Designing a minibinder against an MpsC domain from Nostoc

The target is a Na+-translocating membrane potential-generating system MpsC domain-containing protein from Nostoc, possibly just one domain of it. The site lies mainly across its beta strands, where nonpolar side chains sit among polar and charged ones.

Target sequence: MIQPTLGQLETEISDQVKNLYNQRLGQPPSQIICHFFDNEIVISLENSVTPVEETLLQGGYDNLAEQVRLYLDKLIKPQLKKIIEEIVGKPVLDLMTNTNLATGRTGIIVVLKSII

The starting design is a helical binder of 73 residues: MLEELFRRLREAVERLSSRESRSSARFLRVAYRALYRFYRRNGGRKRRLRGKFRSFASFIPDFREPLEEFDRL

Predicted starting complex, target first:
């Protein structure tokens, strides 16, 4: 059985995460960077704020935009977990997200059961 | 050099942690620990660290100046 390199895993994760965000949020990130740190994966998304969130921010409804993002991030987490588990072939113990609406960046941290 | 940038990064993370939501604070701390552990285990090699450092530091609004210093090293 052929095992992918870390670089191949990073590319596959980036592609699948971009597709997921496009499918679920209608907003593909402009750039995705994926890095492995032993048993953790850090994924950075640029330009991840949706048009609805931008409209709310422009209207001065910052708290509402933040609530929208909170629930969008919650909804996408289970699908992120499944995608990562399928690609790396290891259980995901924890998955964290953080989006800064002012910068449009989303960070994702994945904690794996074991080092790849 | 890099140790000082990591110390400044840790301080920035702690400052943000006191002003951010609990989940944002947890995210930053976990990311910092992963990055620092990687740095230590890889003997401080800058090349392997550059992309990872940049990616993490971009989540910290007031870390622009130290990030520029890292790029020069």
């Amino acid at each position: 059985m052929i095992q992918p390199t870390l670089g191949q895993l990073e590319t596959e994760i980036s592609d699948q995460v971009k597709n997921l965000y496009n499918q679920r949020l209608g907003q593909p990130p402009s750039q995705i960077i994926c890095h492995f740190f032993d048993n953790e994966i850090v994924i950075s998304l640029e330009n991840s704020v949706t048009p609805v969130e931008e409209t709310l921010l422009q209207g001065g409804y910052d708290n509402l935009a933040e609530q929208v993002r909170l629930y969008l991030d919650k909804l996408i987490k289970p699908q992120l977990k499944k995608i990562i588990e399928e690609i790396v072939g290891k259980p995901v113990l924890d998955l964290m997200t953080n989006t800064n609406l002012a910068t449009g960046r989303t960070g994702i941290i994945v904690v794996l059961k074991s080092i790849i | 050099m890099l140790e000082e940038l990591f110390r400044r990064l840790r301080e920035a993370v702690e400052r943000l942690s006191s002003r951010e939501s609990r989940s944002s604070a947890r995210f930053l701390r976990v990311a910092y620990r992963a990055l620092y552990r990687f740095y230590r285990r890889n003997g401080g090699r800058k090349r392997r660290l550059r992309g990872k450092f940049r990616s993490f530091a971009s989540f910290i609004p007031d870390f622009r100046e130290p990030l520029e210093e890292f790029d020069r090293l």

Every structure and binding outcome here comes from computation, and none from an experiment. Each trial mutates the best design so far and is compared with it. Mutations are always in the binder, and target residues are marked as such.

1. Q: S24 in helix 2 hydrogen-bonds to target N98, and F59 in helix 3 rests on target S44, R105, T106 and G107. S24R with F59N: keep or toss, going by predicted binding?
A: Toss; predicted binding worsens. The variant has no reliable placement on the target, so its contacts are unknown. Crowding from the long arginine or loss of the flat ring could be responsible.

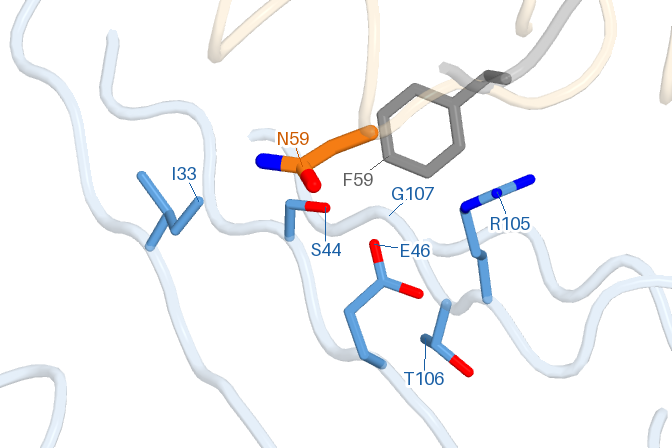
F59N, laid onto the earlier design's pose, near target S44, R105, T106 and G107, with the old side chain gray, the new one orange and target residues blue. Dashes in these pictures mark polar contacts in a single prediction; the text follows the consensus of the predictions, so the two can differ.

2. Q: L35 in helix 2 lies against target F37. Is the L35V variant predicted to be a stronger binder?
A: No, it is expected to bind about as well, and L35 stays. Valine still reaches target F37, so a smaller nonpolar side chain seems sufficient.

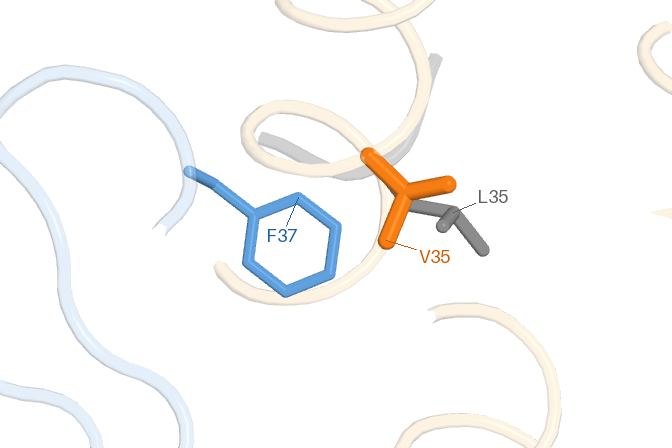
L35V beside target F37.

3. Q: A34 in helix 2 only grazes target F37 and E40, as S55 in helix 3 does target I33, H35 and S44. Would A34T with S55V change predicted binding?
A: Yes, it becomes much stronger, and both carry forward. T34 presses against target F37 and E40 and hydrogen-bonds to the latter, while V55 meets target H35 and V42. Binder F56 and S58 also gain contacts, though a few others lapse. The branched side chains probably fill gaps, but their separate shares are unknown.

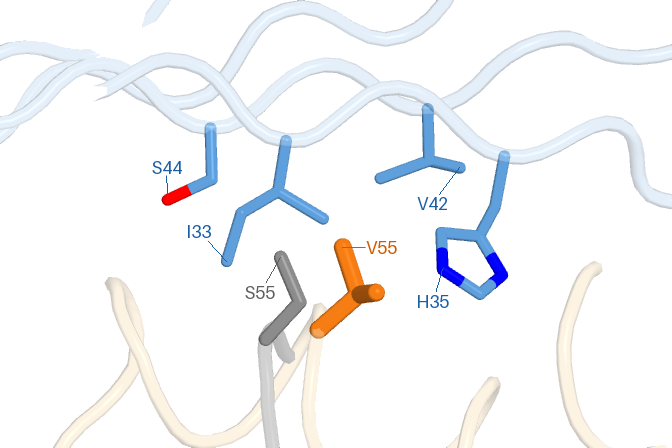
S55V among target I33, H35, V42 and S44.

4. Q: F27 in helix 2 covers target M96, T97, N98, G107 and I109, while F59 covers target V42, S44 and G107. Would the F27Y, F59Y variant be preferred for engaging the target?
A: No, the best design so far is predicted to bind far better. No dependable pose emerges. Each tyrosine adds only a hydroxyl, which suggests that at least one ring sits too snugly to accept it.

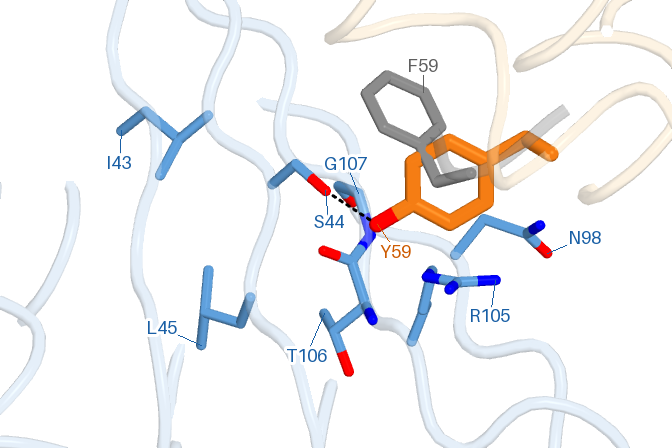
F59Y near target S44, N98, R105, T106 and G107.

5. Q: A31 in helix 2 brushes target I109. S58 in helix 3 hydrogen-bonds to target S44 and, through a backbone bond, to target R105. A31R with S58N: keep or toss?
A: Toss; predicted binding worsens sharply. N58 retains only the backbone bond. R31 takes over the bond to target S44 and leans on target I109, while binder F59 shifts from target V42 toward R105. Burying a large charged group may cost more than its hydrogen bond returns, though S58N could also be at fault.

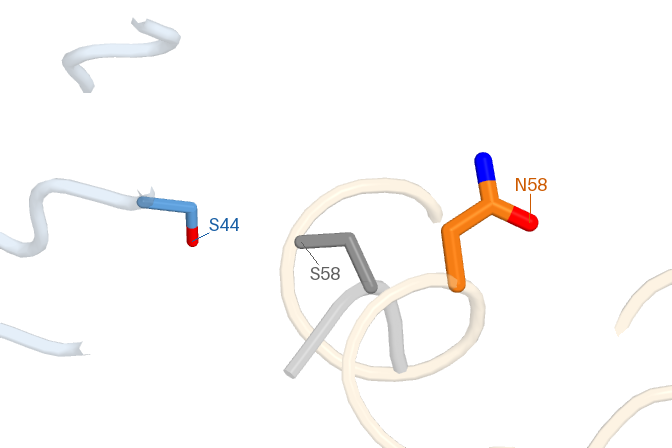
S58N beside target S44.

6. Q: F27 lies over the target patch around M96 and I109, and F59 over target V42, S44 and G107. Is the F27L, F59V variant predicted to be a stronger binder?
A: No, it is modelled as much weaker, with no trustworthy pose. Both replacements are nonpolar, so greasiness alone appears insufficient. The breadth of one or both rings probably matters.

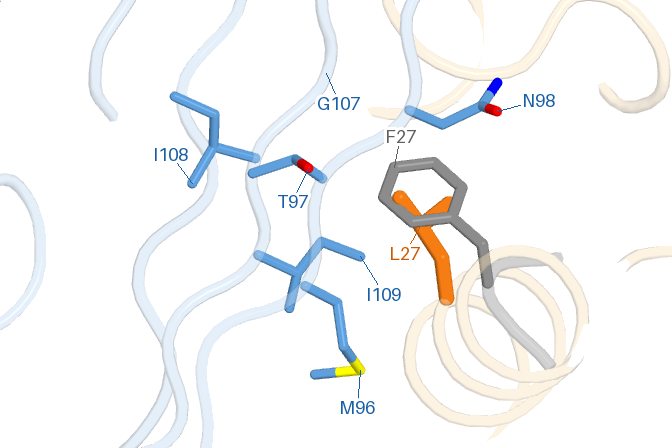
F27L over target M96, T97, N98, G107, I108 and I109.

7. Q: N42 in helix 2 hardly reaches target D38, a loop residue. Would N42H leave the binder binding any differently?
A: Yes, more strongly by prediction, and it carries forward. H42 hydrogen-bonds to target D38. The ring likely places a donor within better reach of the carboxylate than asparagine does.

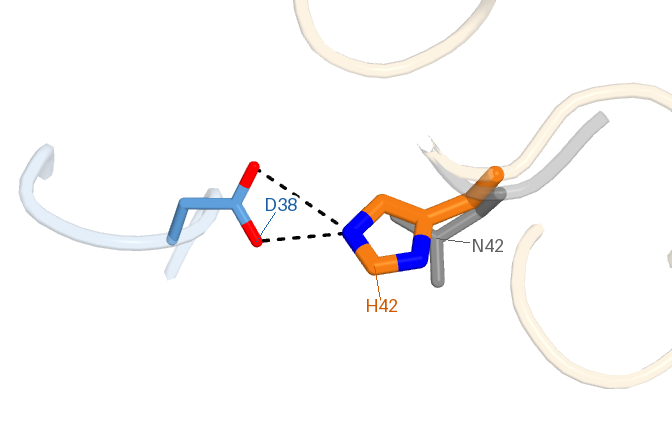
N42H beside target D38.

8. Q: F38 in helix 2 sits against target F37 and D38. Would the F38N variant be preferred for engaging the target?
A: No, the best design so far is predicted to bind much better. N38 still touches target F37 but not D38, and a new salt bridge from binder R33 to target E40 does not compensate. A small amide probably makes a poor substitute for ring-to-ring packing.

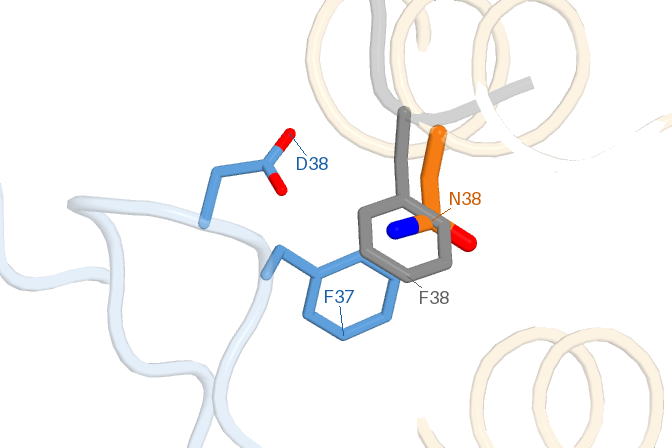
F38N beside target F37 and D38.

9. Q: F27 spans its patch around target M96, L35 now just skims target F37, and F56 in helix 3 contacts target F37 and V42. F27L, L35I and F56H together: keep or toss?
A: Toss; predicted binding falls steeply. L27 holds target M96, N98 and I109 but loses T97 and G107. I35 makes no lasting contact, and H56 trades its partners for target I109. Thinner nonpolar coverage is a plausible cause, but no single mutation can be blamed.

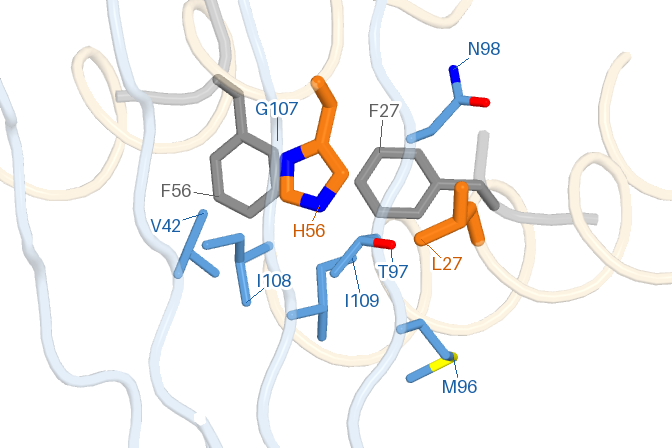
F27L and F56H near target V42, M96, N98, G107 and I109.

10. Q: K52 in helix 3 lies along target F37 and hydrogen-bonds to the backbone of target F36. Is the K52R variant predicted to be a stronger binder?
A: No, it is expected to bind about as well, so K52 stays. Arginine preserves both interactions and adds contact with target H35. Either long, basic side chain seems able to do this job.

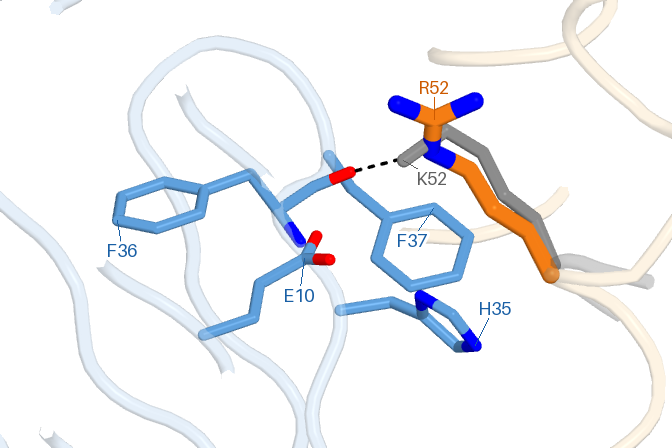
K52R near target E10, H35, F36 and F37.

11. Q: F27 contacts target M96, T97, N98, G107 and I109. Would F27M alone change predicted binding?
A: Yes, it weakens, and F27 stays. M27 keeps all those partners except target G107, while binder V55 loses target I43 and S44. Glycine has no side chain, so the surface above it probably suits a flat ring better than a slender, flexible chain.

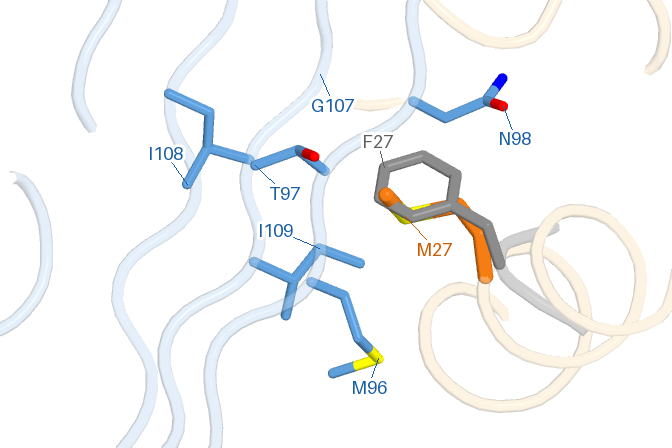
F27M over target M96, T97, N98, G107, I108 and I109.

12. Q: G51 in helix 3 scarcely meets target H35, and F56 contacts target F37 and V42. Would the G51P, F56V variant be preferred for engaging the target?
A: Yes, it is predicted to bind better, and both carry forward. P51 settles against target H35, while V56 keeps target F37 and gives up V42. Binder F27, L35 and S58 gain contact with target I108, F37 and R105, respectively. Proline may add packing and rigidity, or the smaller valine may let the helices seat better.

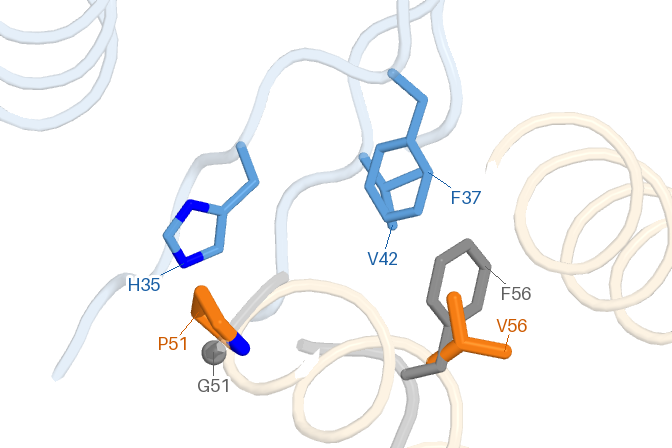
G51P and F56V near target H35, F37 and V42.

13. Q: L9 in helix 1, R50 in helix 3 and I60 in a loop have no sustained contact with the target. L9K, R50L and I60M together: keep or toss?
A: Toss; predicted binding worsens greatly. The new residues make no lasting contact either, so direct contacts do not explain the loss. Binder V55, S58 and P61 each lose a partner, hinting at a disturbed fold, perhaps from putting lysine in place of a structural leucine.

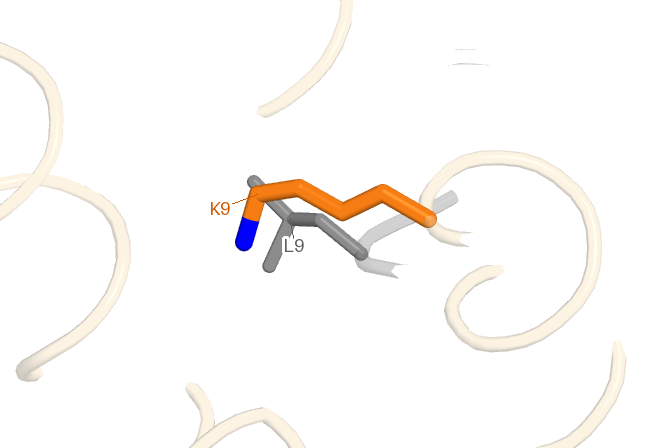
L9K, with no target residue close enough to draw.

14. Q: G43, in a binder loop, has no regular target contact, while V55 touches target I33, H35, F37, V42 and S44. Is the G43A, V55L variant predicted to be a stronger binder?
A: No, it is expected to bind about as well, and neither mutation is kept. A43 stays clear and L55 meets the same partners as valine, though binder S58 loses its bond to target S44. Position 55 seems to accommodate either nonpolar shape.

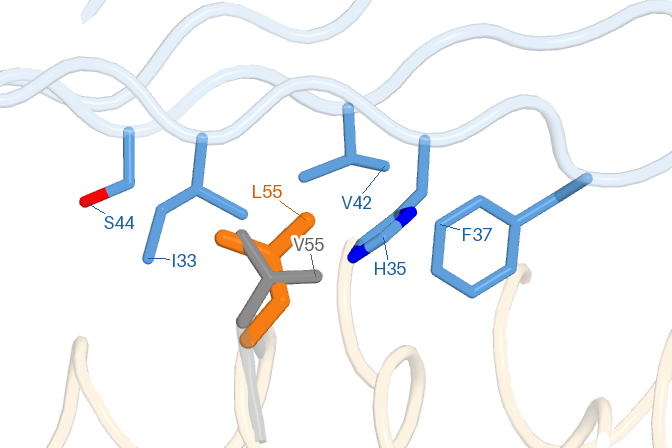
V55L among target I33, H35, F37, V42 and S44.

15. Q: V30 in helix 2 rests on target M96 and I109, K52 engages target F37 and the F36 backbone, and the terminal L73 has no stable contact. Would V30T, K52R and L73Q together change predicted binding?
A: Yes, it strengthens, and all three carry forward. T30 keeps valine's partners, and Q73 stays off the interface. R52 adds contact with target H35 and a salt bridge to target E10, while binder V55 loses some packing. The bridge may help, but K52R alone neither formed it nor improved the prediction in trial 10, so the credit is uncertain.

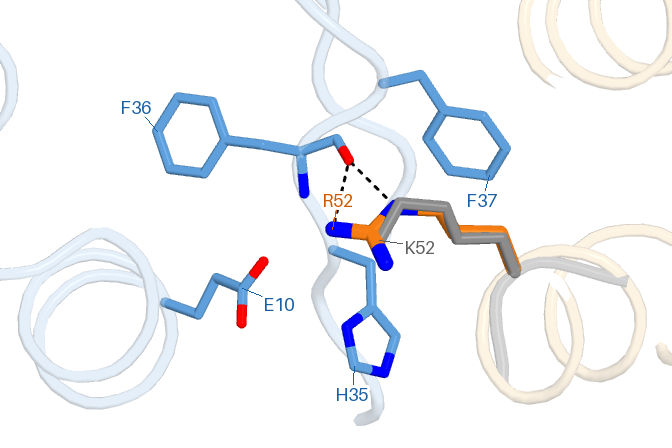
K52R near target E10, H35, F36 and F37.

16. Q: R26 in helix 2 leans on target M96, while R52 engages target E10, H35, F36 and F37. Would the R26H, R52H variant be preferred for engaging the target?
A: No, the best design so far is predicted to bind far better. The pose shifts. H26 adds a hydrogen bond to target D94, and H52 bonds to target H35 and S44 while losing E10 and F36. Binder R48 picks up target E10, but binder H42 loses target D38. Histidine may be too short to hold the earlier arrangement, and the new bonds apparently cannot offset the move.

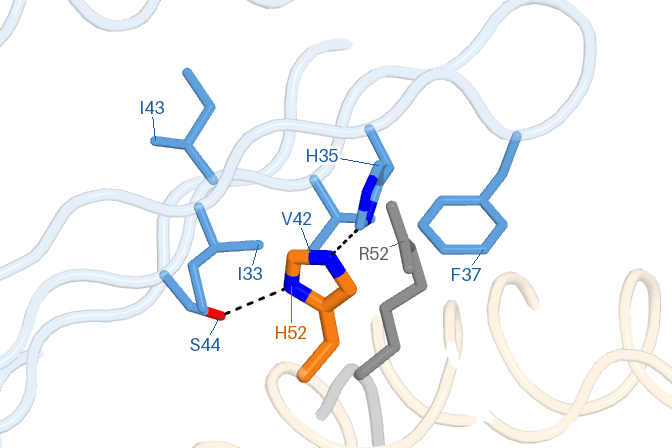
R52H, with the old binder laid onto the new pose, near target I33, H35, F37, V42 and S44.

The overall best is the design from trial 15, carrying V30T, A34T, N42H, G51P, K52R, S55V, F56V and L73Q. It is predicted to bind far better than the start, with a confidently modelled interface.

Final sequence: MLEELFRRLREAVERLSSRESRSSARFLRTAYRTLYRFYRRHGGRKRRLRPRFRVVASFIPDFREPLEEFDRQ

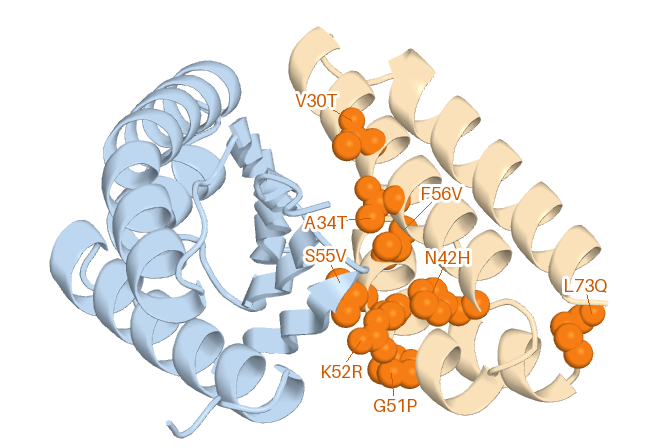
The whole final complex, with the target pale blue, the binder pale orange and side chains that differ from the start as orange spheres.

What does this target want from a binder? The predictions favor phenylalanine at binder position 27, across target M96, G107 and I109, and at 38, against target F37. F59, over target S44 and G107, also looks worth preserving, though it is never changed alone.

Around those rings, the predictions favor threonine at 34 for target E40, histidine at 42 for target D38, and valine or leucine at 55 over target I33 and V42. Position 52 suits a long, basic side chain that reaches the target F36 backbone. P51 with V56 is favored as a pair, and position 35 accepts leucine or valine.

They disfavor replacing the three key rings, enlarging A31 and S58 together, and swapping both R26 and R52 for histidine. Even mutations away from the interface can be costly, and an extra hydrogen bond or salt bridge does not guarantee better predicted binding.